# Mutating a minibinder against an anti anti-sigma factor

The target is the HptB-dependent secretion and biofilm anti anti-sigma factor from Marinagarivorans.

Target sequence: MIVEERENGKFILVLDDVFDFKRVEEFRACYEGISLEKSKEVSIDFTHTRYMDSSALGMLLNVKNYFKSSSATIKIVSVNEQIRKILTISRFDQRFVIE

Starting binder: MTVIERFEEIYERLSKADGKNKGKNMLIGMKQFFRLLIENKDDLSKKELRELRKIFRELAKQMQKEYGDSDDEEIKFAKIIVDIIIDIFDDLIQ

The two are predicted to dock like this:
């Protein structure tokens, strides 16, 4: 997975095909590399992600908590229908901007 | 096997797990509970949902008592999943 910096404090964290607990350290390294001072928006990009399990919900809560003291908005973008249903039933549409 | 019996099978396995891989087994079990709930929520009566919620509330309480200060990341994630499961039960029962 990779982090892409855009203009105006926008960062895109592009996930791989599977998003689960095996990826927790790689995910943490990615978002901890984002400047808290520069970031205004961090998008977690699910364009390539076909599968996630319930441990991924904890990983998403961790990134939100990491940016809690900053002004950054954390977005979840480009999720497939199955992942969207998991996020909705878990009340993540109340915690994240989901596009 | 009924949906309730499938929940009971997972719970029994967790109760018998020895401490050597407690974090890993707990996380696997909570992921299995989550998947079973999501796949079968429409086949559970409100009475069954209330019974399961009571069990998971007690499980969360026991996990907090036994592992509340744990630095084990697998335990931390398992606790998060259990809390999410309880929230889902609350919504389904309403």
């Amino acid at each position: 997975m990779i982090v892409e910096e855009r203009e105006n404090g926008k960062f895109i964290l592009v996930l791989d095909d599977v998003f689960d607990f095996k990826r927790v350290e790689e995910f943490r390294a990615c978002y901890e590399g984002i400047s808290l001072e520069k970031s205004k928006e961090v998008s977690i990009d699910f364009t390539h992600t076909r599968y996630m399990d319930s441990s991924a919900l904890g990983m998403l809560l961790n990134v939100k908590n990491y940016f809690k003291s900053s002004s950054a908005t954390i977005k979840i973008v480009s999720v497939n229908e199955q992942i969207r249903k998991i996020l909705t039933i878990s009340r993540f549409d109340q915690r994240f901007v989901i596009e | 096997m009924t949906v309730i019996e499938r929940f009971e099978e997972i719970y029994e396995r967790l109760s018998k797990a020895d401490g050597k891989n407690k974090g890993k087994n707990m996380l696997i079990g909570m992921k299995q509970f989550f998947r079973l709930l999501i796949e079968n929520k429409d086949d559970l009566s409100k009475k069954e949902l209330r019974e399961l919620r009571k069990i998971f509330r007690e499980l969360a309480k026991q996990m907090q008592k036994e592992y509340g200060d744990s630095d084990d990341e697998e335990i931390k994630f398992a606790k998060i999943i259990v809390d999410i499961i309880i929230d889902i039960f609350d919504d389904l029962i309403q």

Every structure and binding outcome here was computed rather than measured.

## 1. Phe34 to Leu, Glu73 to Ile

With Phe34 to Leu and Glu73 to Ile, the binder was predicted to bind far less strongly. Phe34, on its second helix, had rested against the target's Ser54, Leu57 and Ile86. Glu73, on its fourth, had touched the target's Phe21 and Val24 and formed a salt bridge with Arg28. The variant had no reliable pose, and neither mutation could be blamed alone.

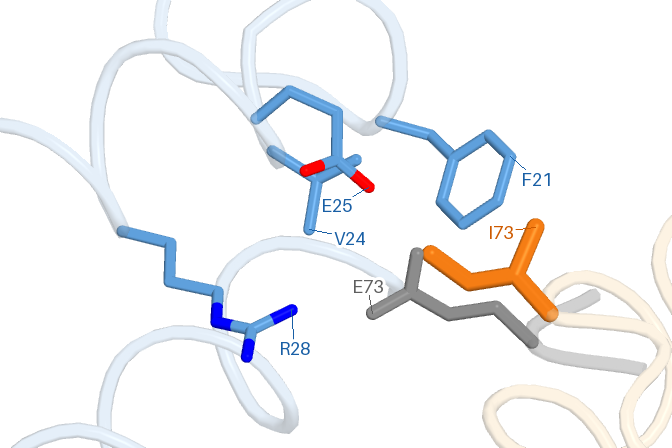
Glu73 to Ile near Phe21, Val24 and Arg28, with the old side chain gray, the new one orange and target residues blue. Only one of the repeated predictions is pictured each time, with dashes for its possible hydrogen bonds; the discussion ignores those that don't recur across predictions.

## 2. Glu73 to Trp, Ile80 to Val

The Glu73 to Trp, Ile80 to Val variant was expected to be much less able to bind. It could not be placed confidently on the target. Tryptophan may have been too bulky, or valine too short to reach the target's Gly58 as Ile80 had.

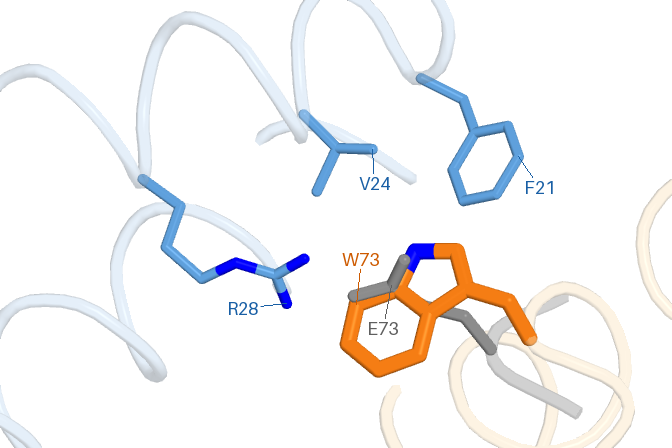
Glu73 to Trp beside the target's Phe21, Val24 and Arg28.

## 3. Glu12 to Asn, Asp87 to Glu

The prediction for Glu12 to Asn with Asp87 to Glu was improved binding. Position 12, on the binder's first helix, made no lasting target contact in either form. On the fourth helix, Asp87 had formed a salt bridge with the target's Arg91, whereas the longer Glu87 paired with Arg95. That extra reach was the likelier cause, though it was not tested alone. This variant became the parent.

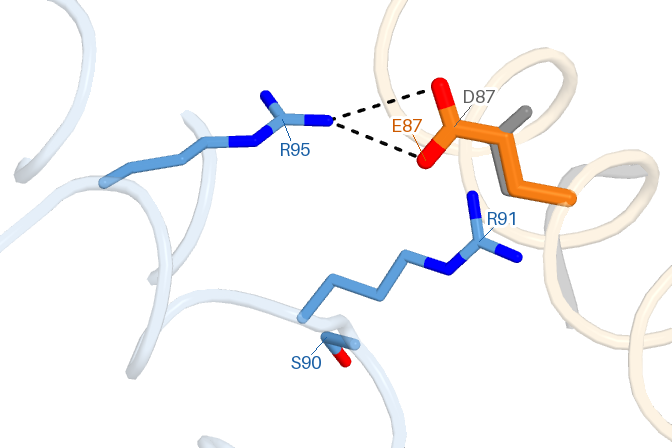
Asp87 to Glu near the target's Arg91 and Arg95.

## 4. Glu73 to Ile

Glu73 to Ile, on its own, made the modelled binder bind better. In the parent, Glu73 had touched the target's Phe21 and paired with Arg28. Isoleucine gave up the salt bridge but lay against both Phe21 and Val24, suggesting that this patch rewarded a hydrophobic side chain more than a charge. It also cast suspicion on Leu34 in variant 1, although the parent there differed. Ile73 was carried forward.

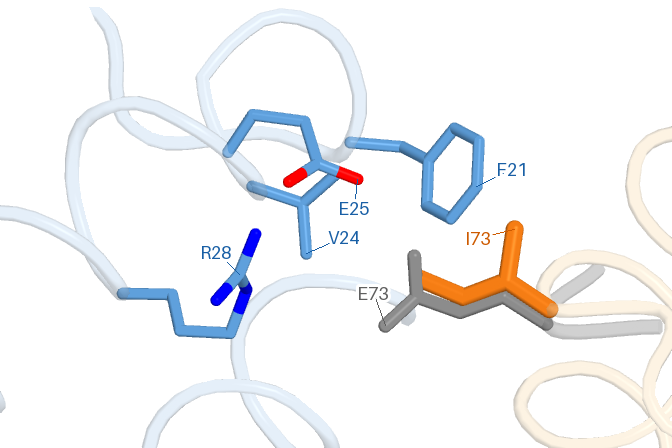
Glu73 to Ile among the target's Phe21, Val24 and Arg28.

## 5. Phe34 to Asn

Phe34 to Asn came out as a probable large impairment. No dependable pose emerged. A small polar amide was presumably a poor substitute for a ring covering the target's hydrophobic Leu57 and Ile86.

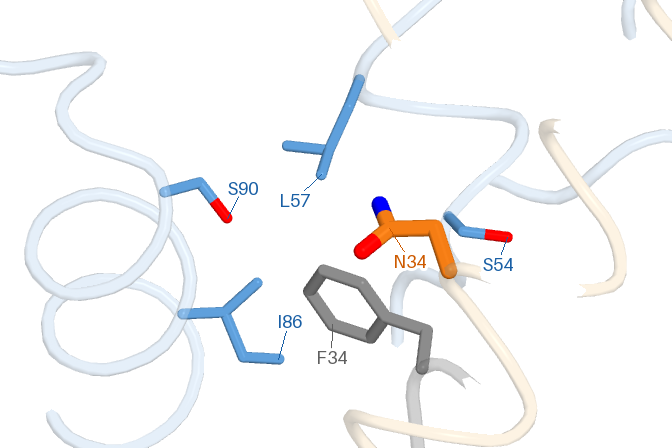
Phe34 to Asn by the target's Ser54, Leu57 and Ile86.

## 6. Lys31 to Gln

With Lys31 to Gln, the binder was predicted to bind about as strongly. This second-helix residue traded a salt bridge with the target's Asp53 for hydrogen bonds to Asp53 and Ser55, while the binder's Ile81 lost touch with Ser55. The gains and losses apparently balanced, and the parent kept Lys31.

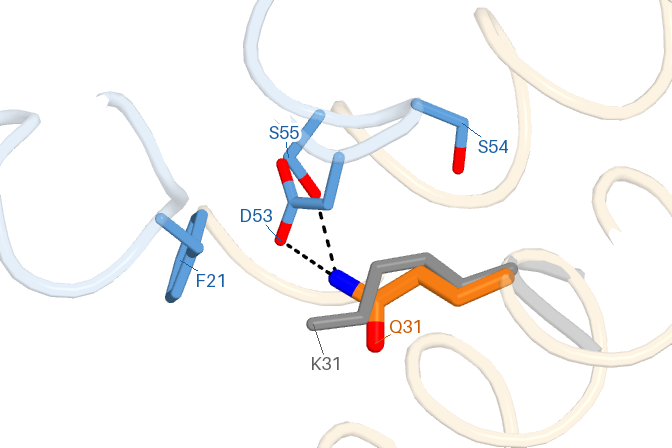
Lys31 to Gln near the target's Asp53 and Ser55.

## 7. Glu87 to Trp, Asp91 to Met

The Glu87 to Trp, Asp91 to Met variant was expected to be far less able to bind. In the parent, Glu87 had paired with the target's Arg95, and Asp91 with the target's Arg91. Uncharged replacements could form neither salt bridge, which plausibly explained why the model found no convincing pose.

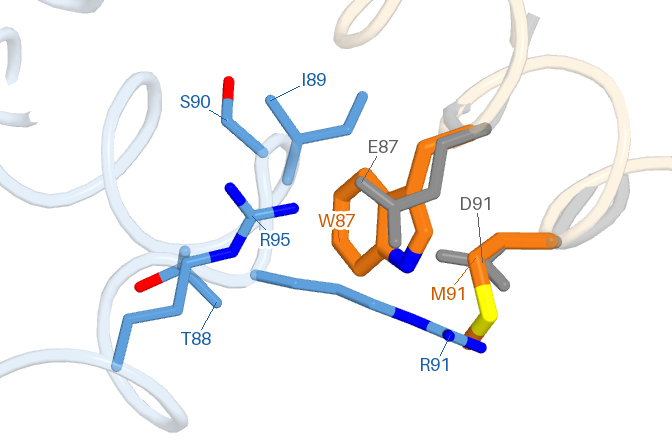
Glu87 to Trp and Asp91 to Met, laid onto the parent's pose near the target's Arg91 and Arg95.

## 8. Ile80 to Leu

For Ile80 to Leu, the computed verdict was much poorer binding. Ile80 had sat against the target's Gly58, but Leu80 contacted Ile86 instead, and the binder's Ile81 came away from Ser55. The two side chains are the same size, so the shift suggested that branching mattered against the close-fitting surface left by a glycine.

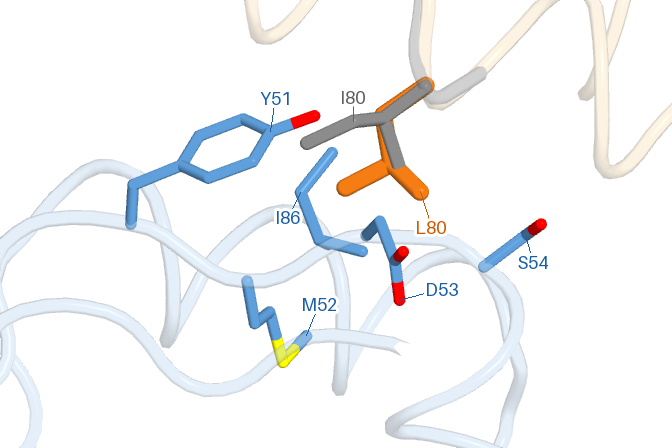
Ile80 to Leu near the target's Ser54 and Ile86, with the parent laid onto the new pose.

## 9. Phe77 to His, Ile80 to Gln

Phe77 to His with Ile80 to Gln made the modelled binder bind far worse. Phe77, on the fourth helix, had nestled among the target's Phe21, Val24, Ser55, Gly58 and Met59. Histidine kept only Phe21 and Gly58, and Gln80 stayed on Gly58. Both new residues hydrogen-bonded to the target's Asn62, which apparently could not repay the lost hydrophobic packing.

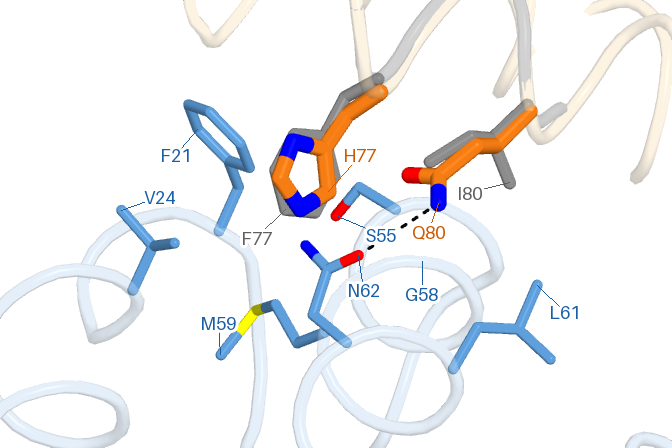
Phe77 to His and Ile80 to Gln around the target's Phe21, Gly58 and Asn62.

## 10. Phe34 to Ile

Phe34 to Ile was a probable major setback. Like asparagine, isoleucine left no trustworthy pose. Hydrophobicity alone therefore seemed insufficient, and spanning the target's Ser54, Leu57 and Ile86 may take a broad, flat ring.

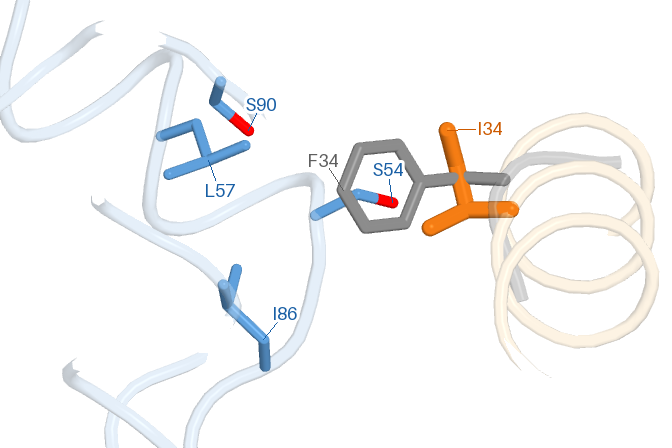
Phe34 to Ile, laid onto the parent's pose by the target's Ser54, Leu57 and Ile86.

## 11. Phe77 to Asn

With Phe77 to Asn, the binder was predicted to bind much less strongly. Asparagine still touched the target's Phe21 and Ser55 but no longer reached Val24, Gly58 or Met59. The binder's Ile73 also slipped off Val24, so the ring may have helped seat its neighbor too.

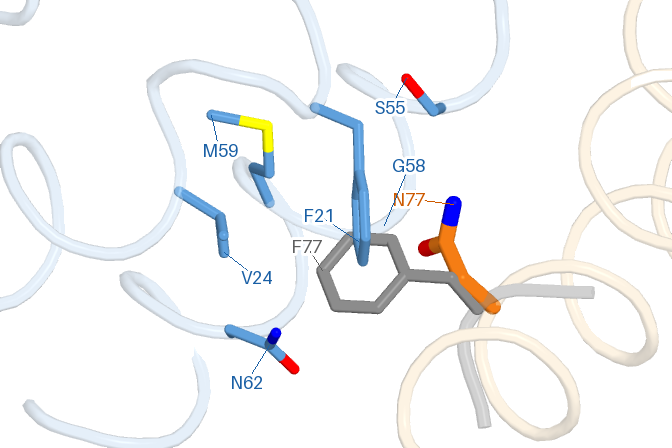
Phe77 to Asn among the target's Phe21, Val24, Ser55, Gly58 and Met59.

## 12. Glu74 to Lys

The Glu74 to Lys variant was expected to be less able to bind. Both side chains leaned on the target's Phe21 from the fourth helix, so the contacts did not explain the drop. The reversed charge may have been responsible.

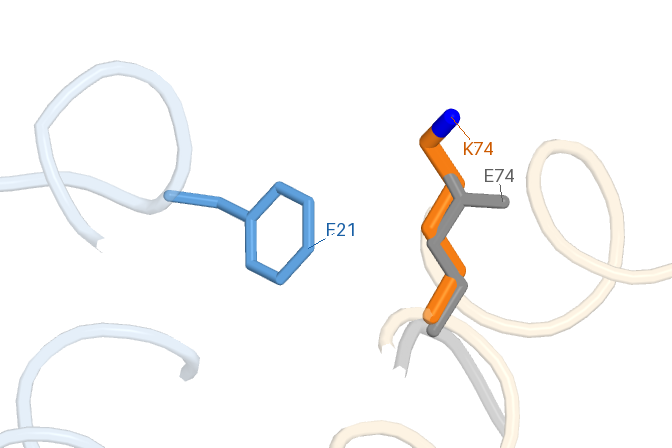
Glu74 to Lys beside the target's Phe21.

## 13. Glu87 to Ala

The forecast for Glu87 to Ala was far poorer binding. Alanine could not pair with the target's Arg95, and the pose became uncertain. With nothing else changed and no added bulk to blame, this strengthened the case that position 87 needed an acid.

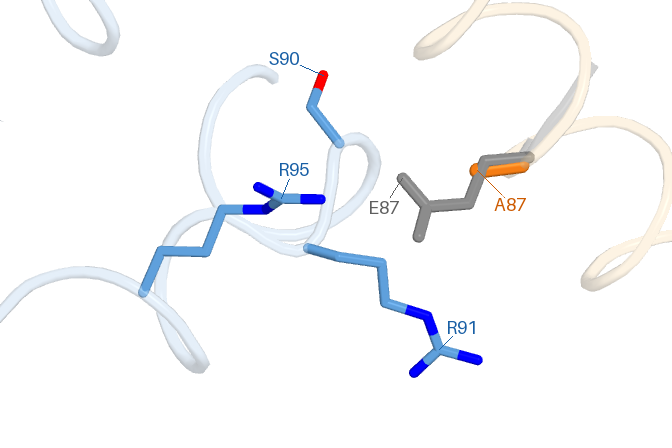
Glu87 to Ala near the target's Arg91 and Arg95.

## 14. Glu74 to His, Phe77 to Tyr

Glu74 to His with Phe77 to Tyr left modelled binding about the same. His74 stayed against the target's Phe21. Tyr77 kept Phe21, Val24, Gly58 and Met59, lost Ser55 and gained a hydrogen bond to Asn62. Unlike histidine or asparagine at 77, it preserved most of the hydrophobic packing. The parent was retained.

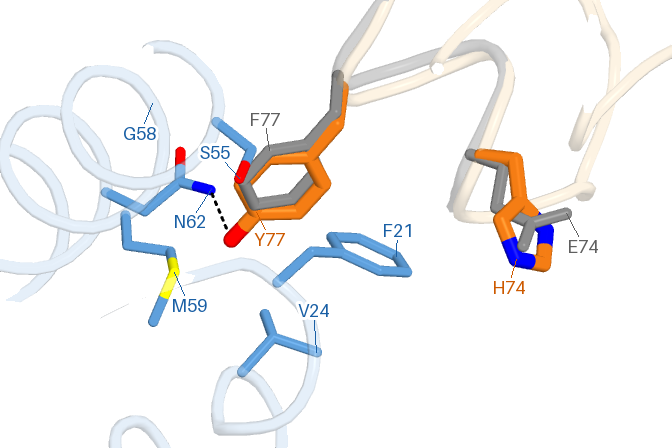
Phe77 to Tyr and Glu74 to His around the target's Phe21, Met59 and Asn62.

## 15. Ile55 to Leu, Phe77 to Tyr

Ile55 to Leu with Phe77 to Tyr was a probable wash. The binder's position 55, on its third helix, had no consistent target contact before or after. Tyr77 repeated its packing and its hydrogen bond to the target's Asn62, again suggesting a tolerated swap with no net benefit. Neither mutation was kept.

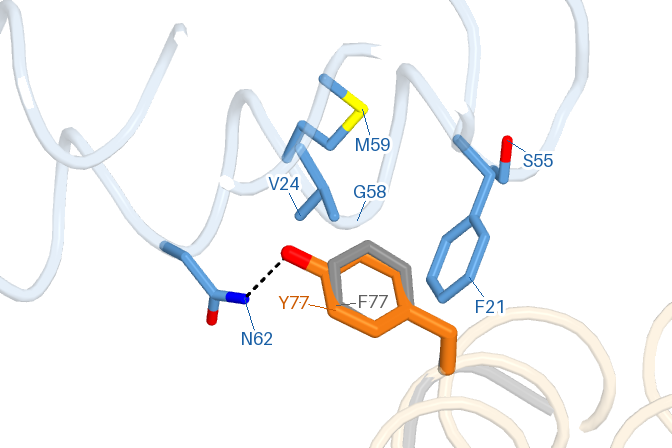
Phe77 to Tyr among the target's Phe21, Val24, Met59 and Asn62.

## 16. Ile38 to Met, Ile84 to Tyr

With Ile38 to Met and Ile84 to Tyr, the binder was predicted to bind far less strongly. Ile38, on the second helix, had met the target's Ile89, and Ile84, on the fourth, had met Leu57. The variant had no credible pose. Tyrosine may have crowded the interface, but methionine could also have contributed.

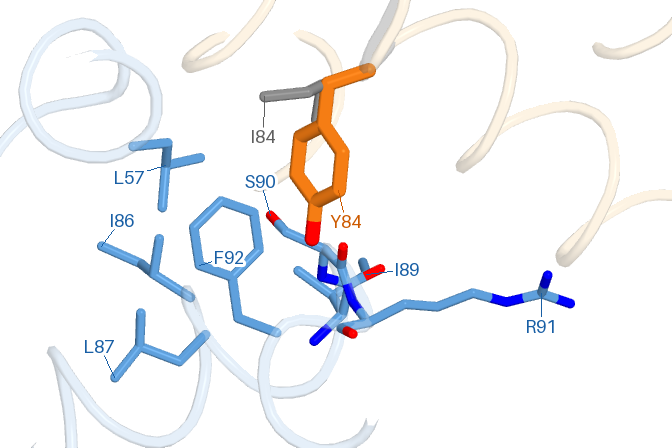
Ile84 to Tyr, laid onto the parent's pose near the target's Leu57, Ile86 and Phe92.

## The resulting design

Variant 4 was the best overall, carrying Glu12 to Asn, Glu73 to Ile and Asp87 to Glu. It had a confidently modelled interface and was predicted to bind far better than the starting binder.

Final sequence: MTVIERFEEIYNRLSKADGKNKGKNMLIGMKQFFRLLIENKDDLSKKELRELRKIFRELAKQMQKEYGDSDDIEIKFAKIIVDIIIEIFDDLIQ

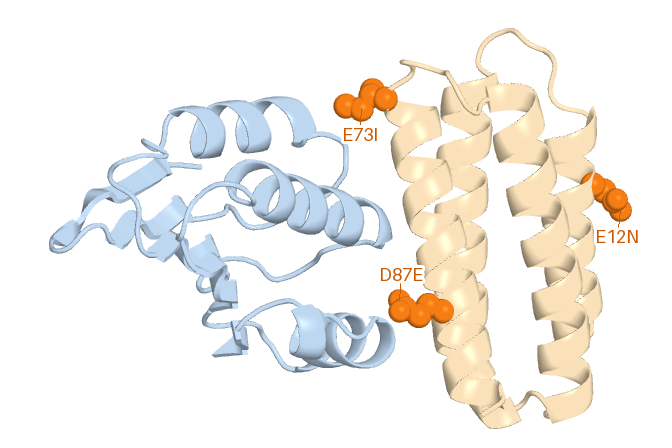
The final complex, with the target pale blue, the binder pale orange and the mutated side chains as orange spheres.

## What this target wants

The predictions favored a hydrophobic interface built from the binder's second and fourth helices and anchored by aromatic rings. Phe34 covered the target's Leu57 and Ile86, while Phe77, or tyrosine in its place, fitted among Phe21, Val24, Gly58 and Met59. Isoleucine was preferred over glutamate at 73, beside Phe21 and Val24, and over leucine at 80, against Gly58. The binder's Ile38 and Ile84 were changed only together, and are safest kept.

Among polar contacts, the models favored glutamate at 87, facing the target's Arg95. The binder's Asp91 paired with the target's Arg91, though its importance was never isolated. Either lysine or glutamine served at 31, opposite Asp53.

The predictions argued against shrinking either aromatic anchor, removing the acid at 87, placing lysine at 74, or trading hydrophobic packing for hydrogen bonds to the target's Asn62.